A helical minibinder against the poly-beta-hydroxybutyrate-responsive repressor

The binder covered a surface of two parts on the poly-beta-hydroxybutyrate-responsive repressor from the Terrabacteria group. One was a helical patch bearing tyrosines and arginines. The other was a pair of strands, with an exposed tryptophan and a glycine-rich connecting loop. All structures and changes in binding described here were predicted by computation, and none was measured.

Target sequence: MAEKDDKDKKAREEELREKAGKANARPKNWMVPFLLLCLREWNSYGYELMERMTAFGFGAMNPGTLYRVLRQMERDGMVSSRWETSGDGPARRVYSITDVGEAYLRFWADSLEQYRRMTDTFFRLYTGRSPEREEE

Starting binder: MSKKSDKEKRKEILKEMYQEMQKEFKKLADEYFADDDGDDEEILSLIYNMEQLFHEFSDALKENDLDKMEELLEEMAANFEKLARAIKRKR

A model of the two together, with the target as the first chain:
């Protein structure tokens, strides 16, 4: 018979994890803005995006995961893609940011700035020695 | 009848096989991308692998490494069969 306290603790932990994921860094949620940042600089192929995302600290990811995210971004209108063939060169899928993608990137940046301010406030309070604020 | 002429003929055959593989792959990939349910990570990984093999072939061609070009074409054929089979199985 499972103990009620263990089930309640596990359920609470799952709730907290979900809330933290909404407020912050689930890996898939962060992939989109970083992919858009890459594509704002240059139109890119999938393998170039893989290399850059790894360098950003996303670790070794499954290429299918990257392509699934890119397909969803294209479905959402944030990027477009086409085959690029240059003479005898390899056929490669080239991705480009759209105006919708640029707008989403600005929204994400605004949200991160708000989060940055909250983080600054938290650590100021957490590490501060004087909890009382001066009038004004 | 020179060795150079035989090597040049082999190279052209490998290039033609490469170009045909690219055409068949693009056709299959375009059909898959047109499908709204085409989000299977195994299939998308196989598509990525084909693109990597094409890139490696292009490098081998620049180095005039015909043995590597042939090896890569064999890998392309195997990967393409896996891709086609996976698409058929999951449709």
């Amino acid at each position: 018979m499972a103990e009620k306290d263990d089930k309640d603790k596990k359920a609470r932990e799952e709730e907290l994890r979900e809330k933290a994921g909404k407020a912050n860094a689930r890996p898939k949620n962060w992939m989109v803005p970083f992919l858009l940042l890459c594509l704002r600089e240059w139109n890119s192929y999938g393998y170039e995006l893989m290399e850059r995302m790894t360098a950003f600290g996303f670790g070794a990811m499954n290429p299918g995961t990257l392509y699934r995210v890119l397909r969803q971004m294209e479905r959402d209108g944030m990027v477009s893609s086409r085959w690029e063939t240059s003479g005898d060169g390899p056929a490669r899928r080239v991705y480009s940011i759209t105006d919708v993608g640029e707008a989403y990137l600005r929204f994400w940046a605004d949200s991160l700035e708000q989060y940055r301010r909250m983080t600054d406030t938290f650590f100021r309070l957490y590490t501060g020695r004087s909890p009382e604020r001066e009038e004004e | 009848m020179s060795k150079k002429s035989d090597k040049e003929k082999r190279k052209e055959i490998l290039k033609e096989m490469y170009q045909e593989m690219q055409k068949e792959f693009k056709k299959l990939a375009d059909e898959y991308f047109a499908d709204d349910d085409g989000d299977d990570e195994e299939i998308l990984s196989l598509i990525y692998n084909m693109e990597q093999l094409f890139h490696e072939f292009s490098d081998a061609l620049k180095e005039n490494d015909l043995d590597k070009m042939e090896e890569l074409l064999e890998e392309m054929a195997a990967n393409f069969e896996k891709l086609a089979r996976a698409i058929k199985r999951k449709r």

The binder's first helix lay along the strands, and its second reached across the helical patch to the loop. Each mutant was made from the best design so far, the incumbent, and compared with it.

G38N left computed binding about level and was not kept. This binder loop position hydrogen-bonded to target Arg71 through its backbone, which asparagine did as glycine had. Small contacts gained elsewhere brought no evident benefit.

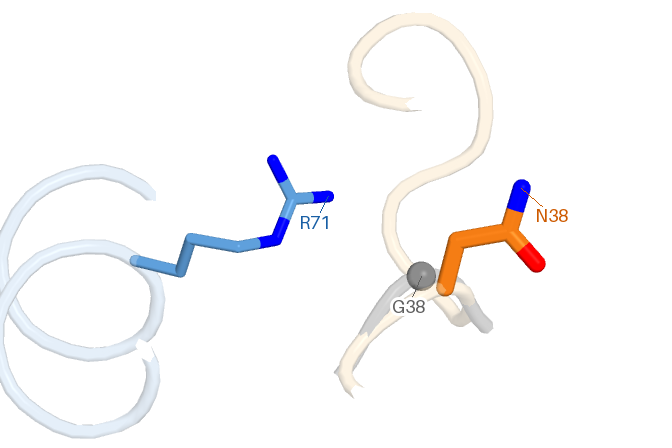
G38N near target Arg71, with the old side chain gray, the new one orange and target residues blue, as in every close-up. The close-ups each come from a single predicted structure, whose polar contacts are dashed; the text follows the consensus of the predictions, so the two can differ.

Q22E + S45Q ranked far worse and was dropped. Binder Gln22 had rested on target Pro90 and Ala91, hydrogen-bonding to the latter's backbone, while binder Ser45 had bonded to target Asn62 and the backbone of Gly64. The mutant could not be placed reliably on the target. Glutamate lacks glutamine's amide donor, and glutamine may not fit where serine did, but neither swap was tested alone.

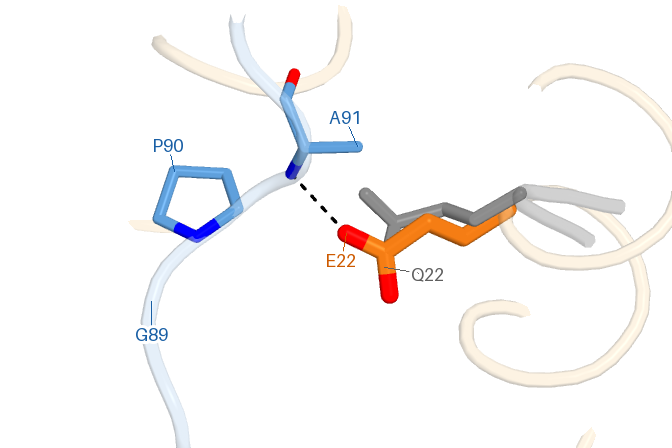
Q22E with target Gly89, Pro90 and Ala91.

K15N performed much like the incumbent in silico and was set aside. Neither residue at this first-helix position held a lasting contact with the target.

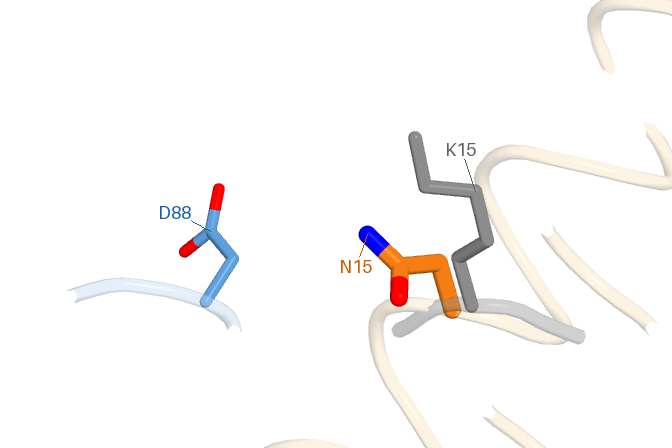
K15N with target Asp88.

D35A was not expected to alter affinity, and the incumbent stayed. The binder loop's hydrogen bond from this position to target Arg71 used the backbone and survived, so the carboxylate appeared dispensable.

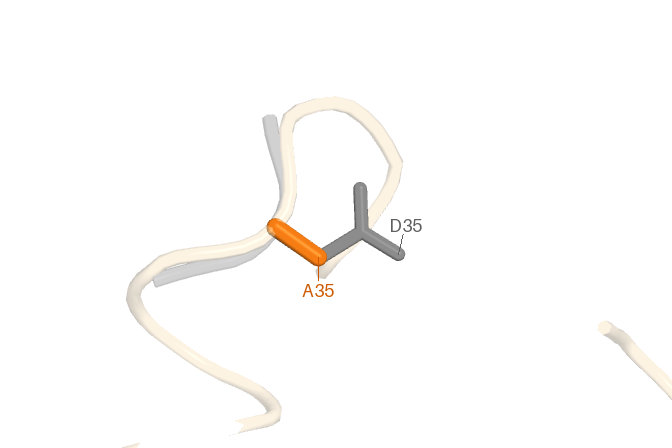
D35A, with no target residue near enough to draw.

A29V made a better predicted binder and became the incumbent. Both side chains pressed against target Trp83 from the first helix. Valine's extra methyl groups probably covered more of the indole ring, although binder Asp39 ceased to pack against target Arg68.

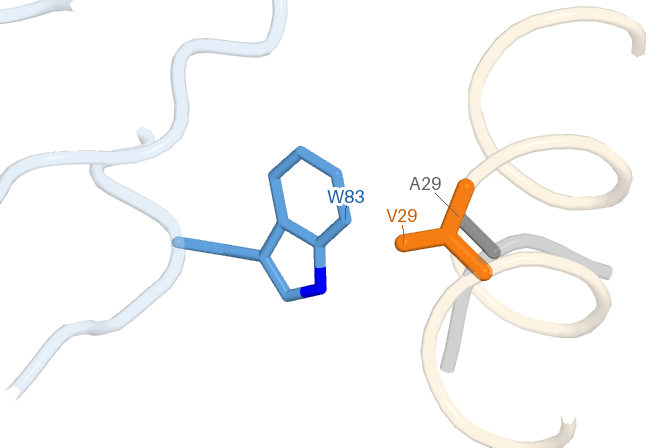
A29V with target Trp83.

With K26I, computed binding went up, and the swap was carried forward. Binder Lys26 had touched target Trp83 and Ala91, whereas isoleucine touched only Trp83. A branched hydrocarbon plausibly suited the ring better than a flexible, charged chain. Binder Lys15 also formed a salt bridge with target Asp88, which may have contributed.

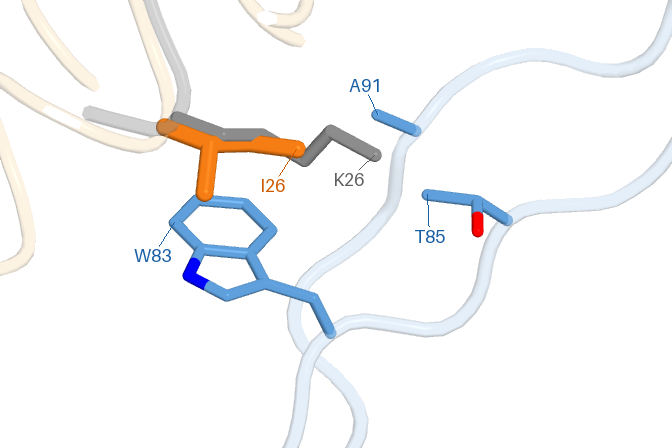
K26I with target Trp83, Thr85 and Ala91.

F33L ranked alongside the incumbent and was not adopted. Leucine, in the binder's first helix, retained the backbone hydrogen bond and packing with target Arg71 but no longer reached target Arg93. An aromatic ring was apparently not essential here.

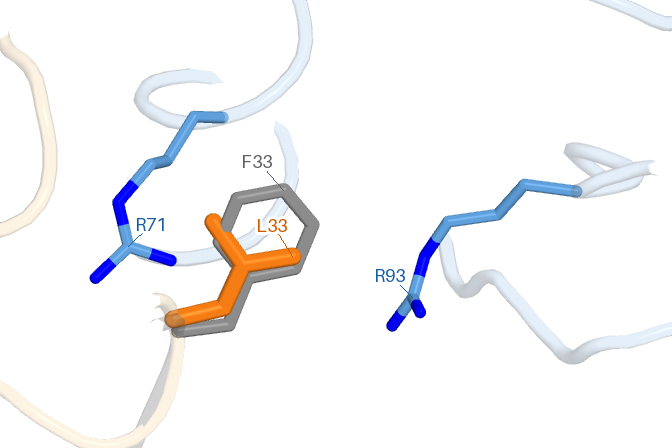
F33L with target Arg71 and Arg93.

F33Y + S58A outperformed the incumbent in silico and replaced it. Binder Tyr33 kept phenylalanine's contacts with target Arg71 and Arg93, and Ala58, in the second helix, lay against target Pro90 as serine had. The unchanged contacts did not explain the gain. Tyrosine can pair well with arginine, and alanine favors helices and nonpolar neighbors, so either swap could have helped.

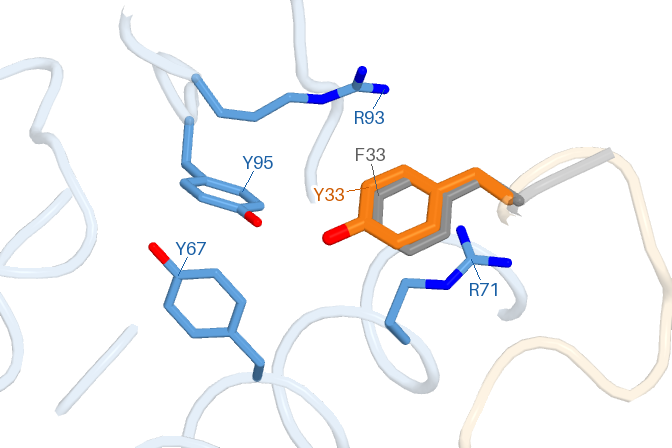
F33Y with target Tyr67, Arg71, Arg93 and Tyr95.

L44E was a poorer predicted binder and was discarded. From the second helix, leucine had nestled against target Tyr67, Arg68 and Arg71. Glutamate touched target Gly64, Tyr67 and Arg68 but lost Arg71, and nearby binder Glu41 lost its salt bridge to Arg68. Despite its positive charge, this site seemed to prefer a nonpolar partner for the tyrosine ring and arginine stems.

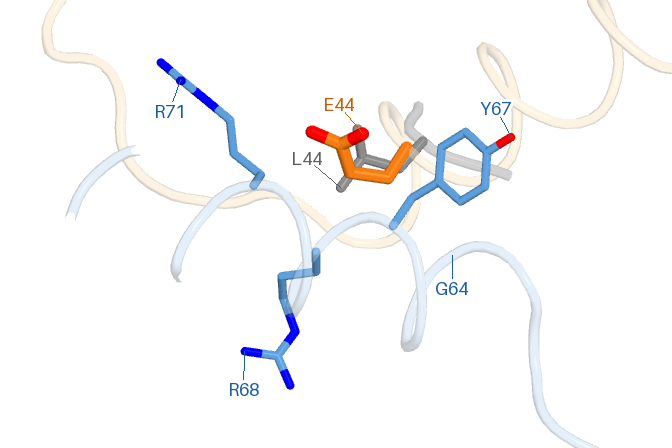
L44E with target Gly64, Tyr67, Arg68 and Arg71.

Q19K + G38E produced no clear shift in computed binding and was not retained. Binder position 19 exchanged a hydrogen bond to the backbone of target Gly87 for a salt bridge with target Asp88. Binder Glu38 lost glycine's backbone bond to target Arg71, while binder Asp39 paired with that arginine instead. Gains and losses may have cancelled.

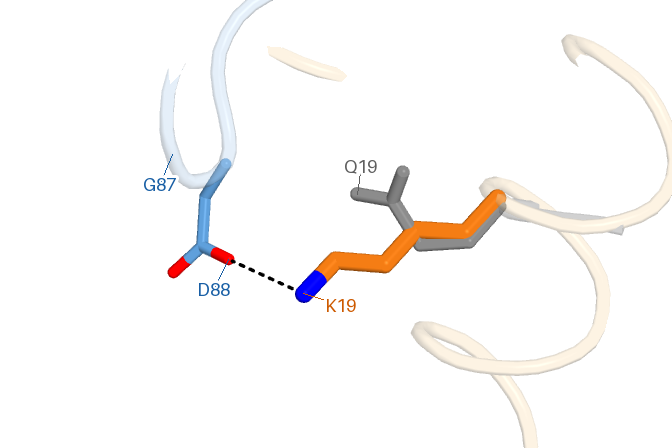
Q19K with target Gly87 and Asp88.

M1N ranked about the same, leaving the incumbent in place. The binder's first residue had no stable contact with the target in either form.

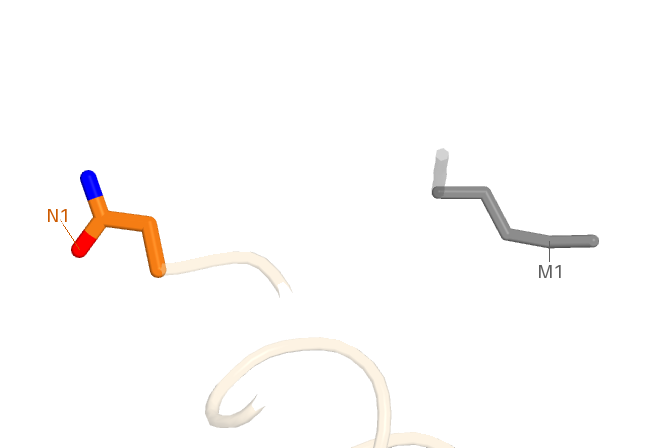
M1N, with the old binder overlaid on the new pose and no target residue near enough to draw.

D39E was an equivalent predicted binder and was passed over. Aspartate in the binder loop had only grazed target Arg68 and Arg75. The longer glutamate packed against both, hydrogen-bonded to target Gln72 and formed a salt bridge with Arg75. Such exposed polar contacts may have been worth little more than the water they displaced.

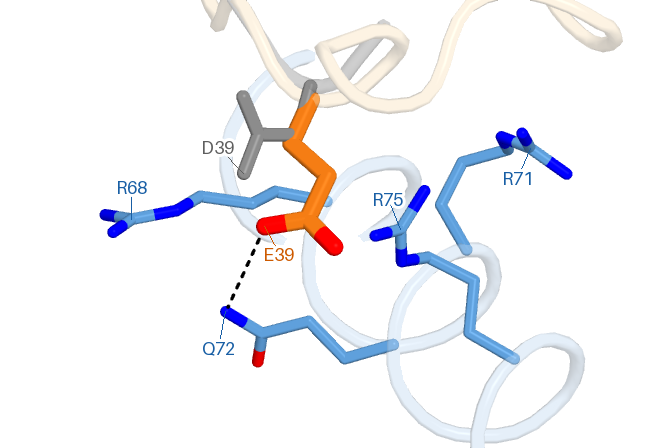
D39E with target Arg68, Arg71, Gln72 and Arg75.

Computed binding went down with F25K, which was rejected. Lysine in the first helix still lay against target Trp83 and added a hydrogen bond to the backbone of target Ala91, but binder Phe54 lost touch with target Pro90. The new bond probably could not compensate for removing a broad nonpolar ring.

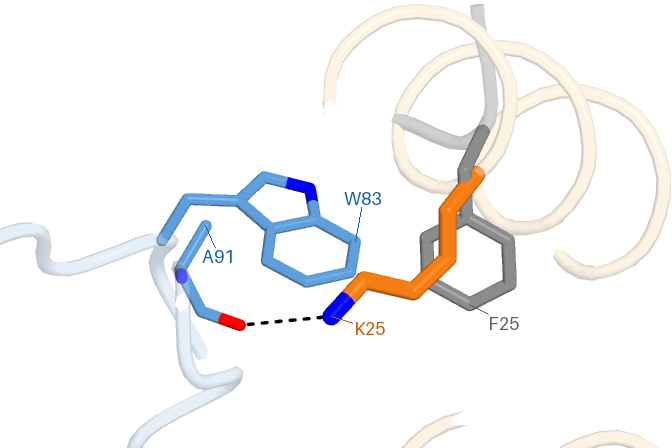
F25K with target Trp83 and Ala91.

I26A + A58L was expected to reduce affinity sharply and went no further. Binder Ala26 still touched target Trp83, and binder Leu58 still touched target Pro90, but the salt bridge from binder Lys15 to target Asp88 disappeared. Alanine may have covered too little of the tryptophan, or leucine may have crowded the proline; the two effects could not be separated.

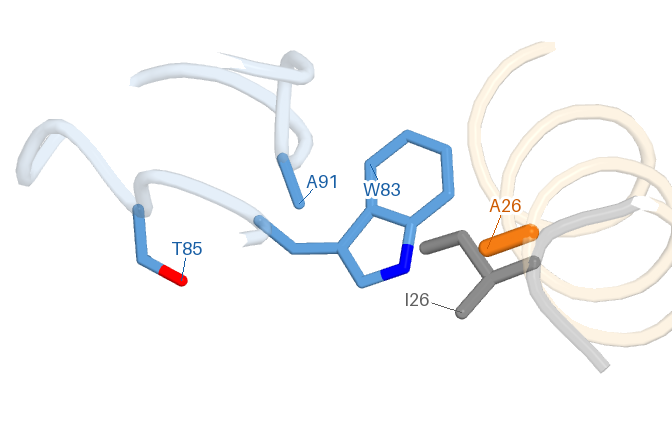
I26A with target Trp83, Thr85 and Ala91.

Y18F + G38E matched the incumbent in silico and was not taken up. Binder Tyr18 had merely brushed the target loop from Asp88 to Pro90, whereas phenylalanine settled against Pro90. Binder Glu38 again lost the backbone bond to target Arg71, so a small gain could have masked a small loss.

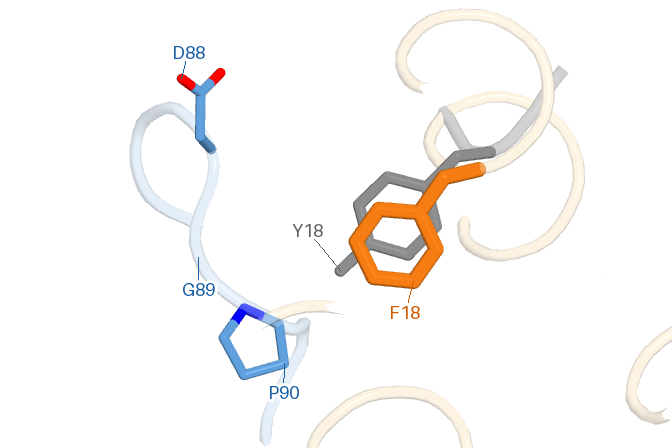
Y18F with target Asp88, Gly89 and Pro90.

D30Y ranked far worse and was abandoned. Binder Asp30, in the first helix, had hydrogen-bonded to target Trp83 and formed a salt bridge with target Arg93. Tyrosine made no lasting target contact, and binder Leu44 and Phe54 lost packing against target Arg71 and Pro90, respectively. The short carboxylate had probably anchored the helix in a way that a bulky, neutral ring could not.

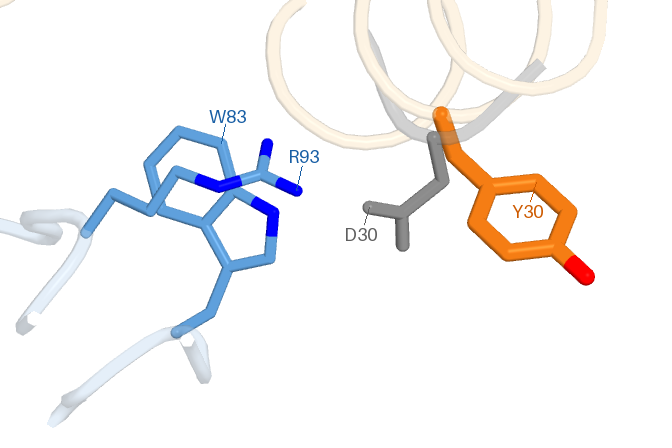
D30Y with target Trp83 and Arg93.

The best design overall carried K26I + A29V + F33Y + S58A. It was a far better predicted binder than the starting design, and its interface was modelled with confidence.

Final binder: MSKKSDKEKRKEILKEMYQEMQKEFIKLVDEYYADDDGDDEEILSLIYNMEQLFHEFADALKENDLDKMEELLEEMAANFEKLARAIKRKR

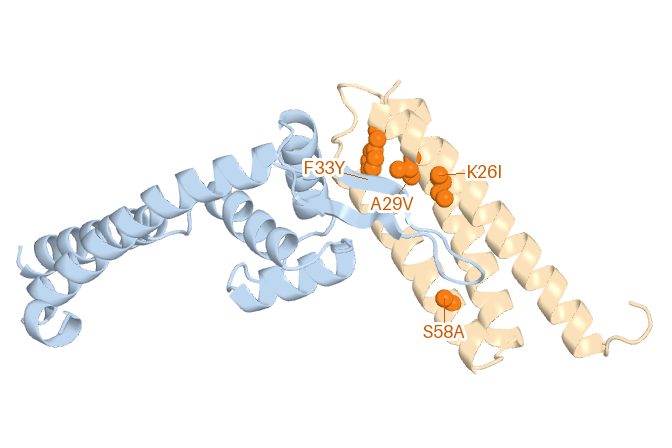
The whole final complex, with the target pale blue, the binder pale orange and side chains that differ from the start as orange spheres.

The predictions favored nonpolar cover for target Trp83 from binder Phe25, Ile26 and Val29, with Asp30 linking that tryptophan to target Arg93. On the helical patch they favored leucine at binder position 44, beside Glu41, Tyr48 and Glu51, whose contacts persisted but were never tested directly. Binder Tyr33 against the arginines and a small Ala58 against target Pro90 were favored as a pair. Binder Gln22 and Ser45 were best left alone, since changing both cost the design its reliable pose.

The predictions argued against charge at binder positions 25 and 44, a bulky neutral replacement for Asp30, and shrinking position 26 while enlarging position 58. Swaps in the binder's connecting loop and near its N-terminus made little computed difference, even when they added salt bridges.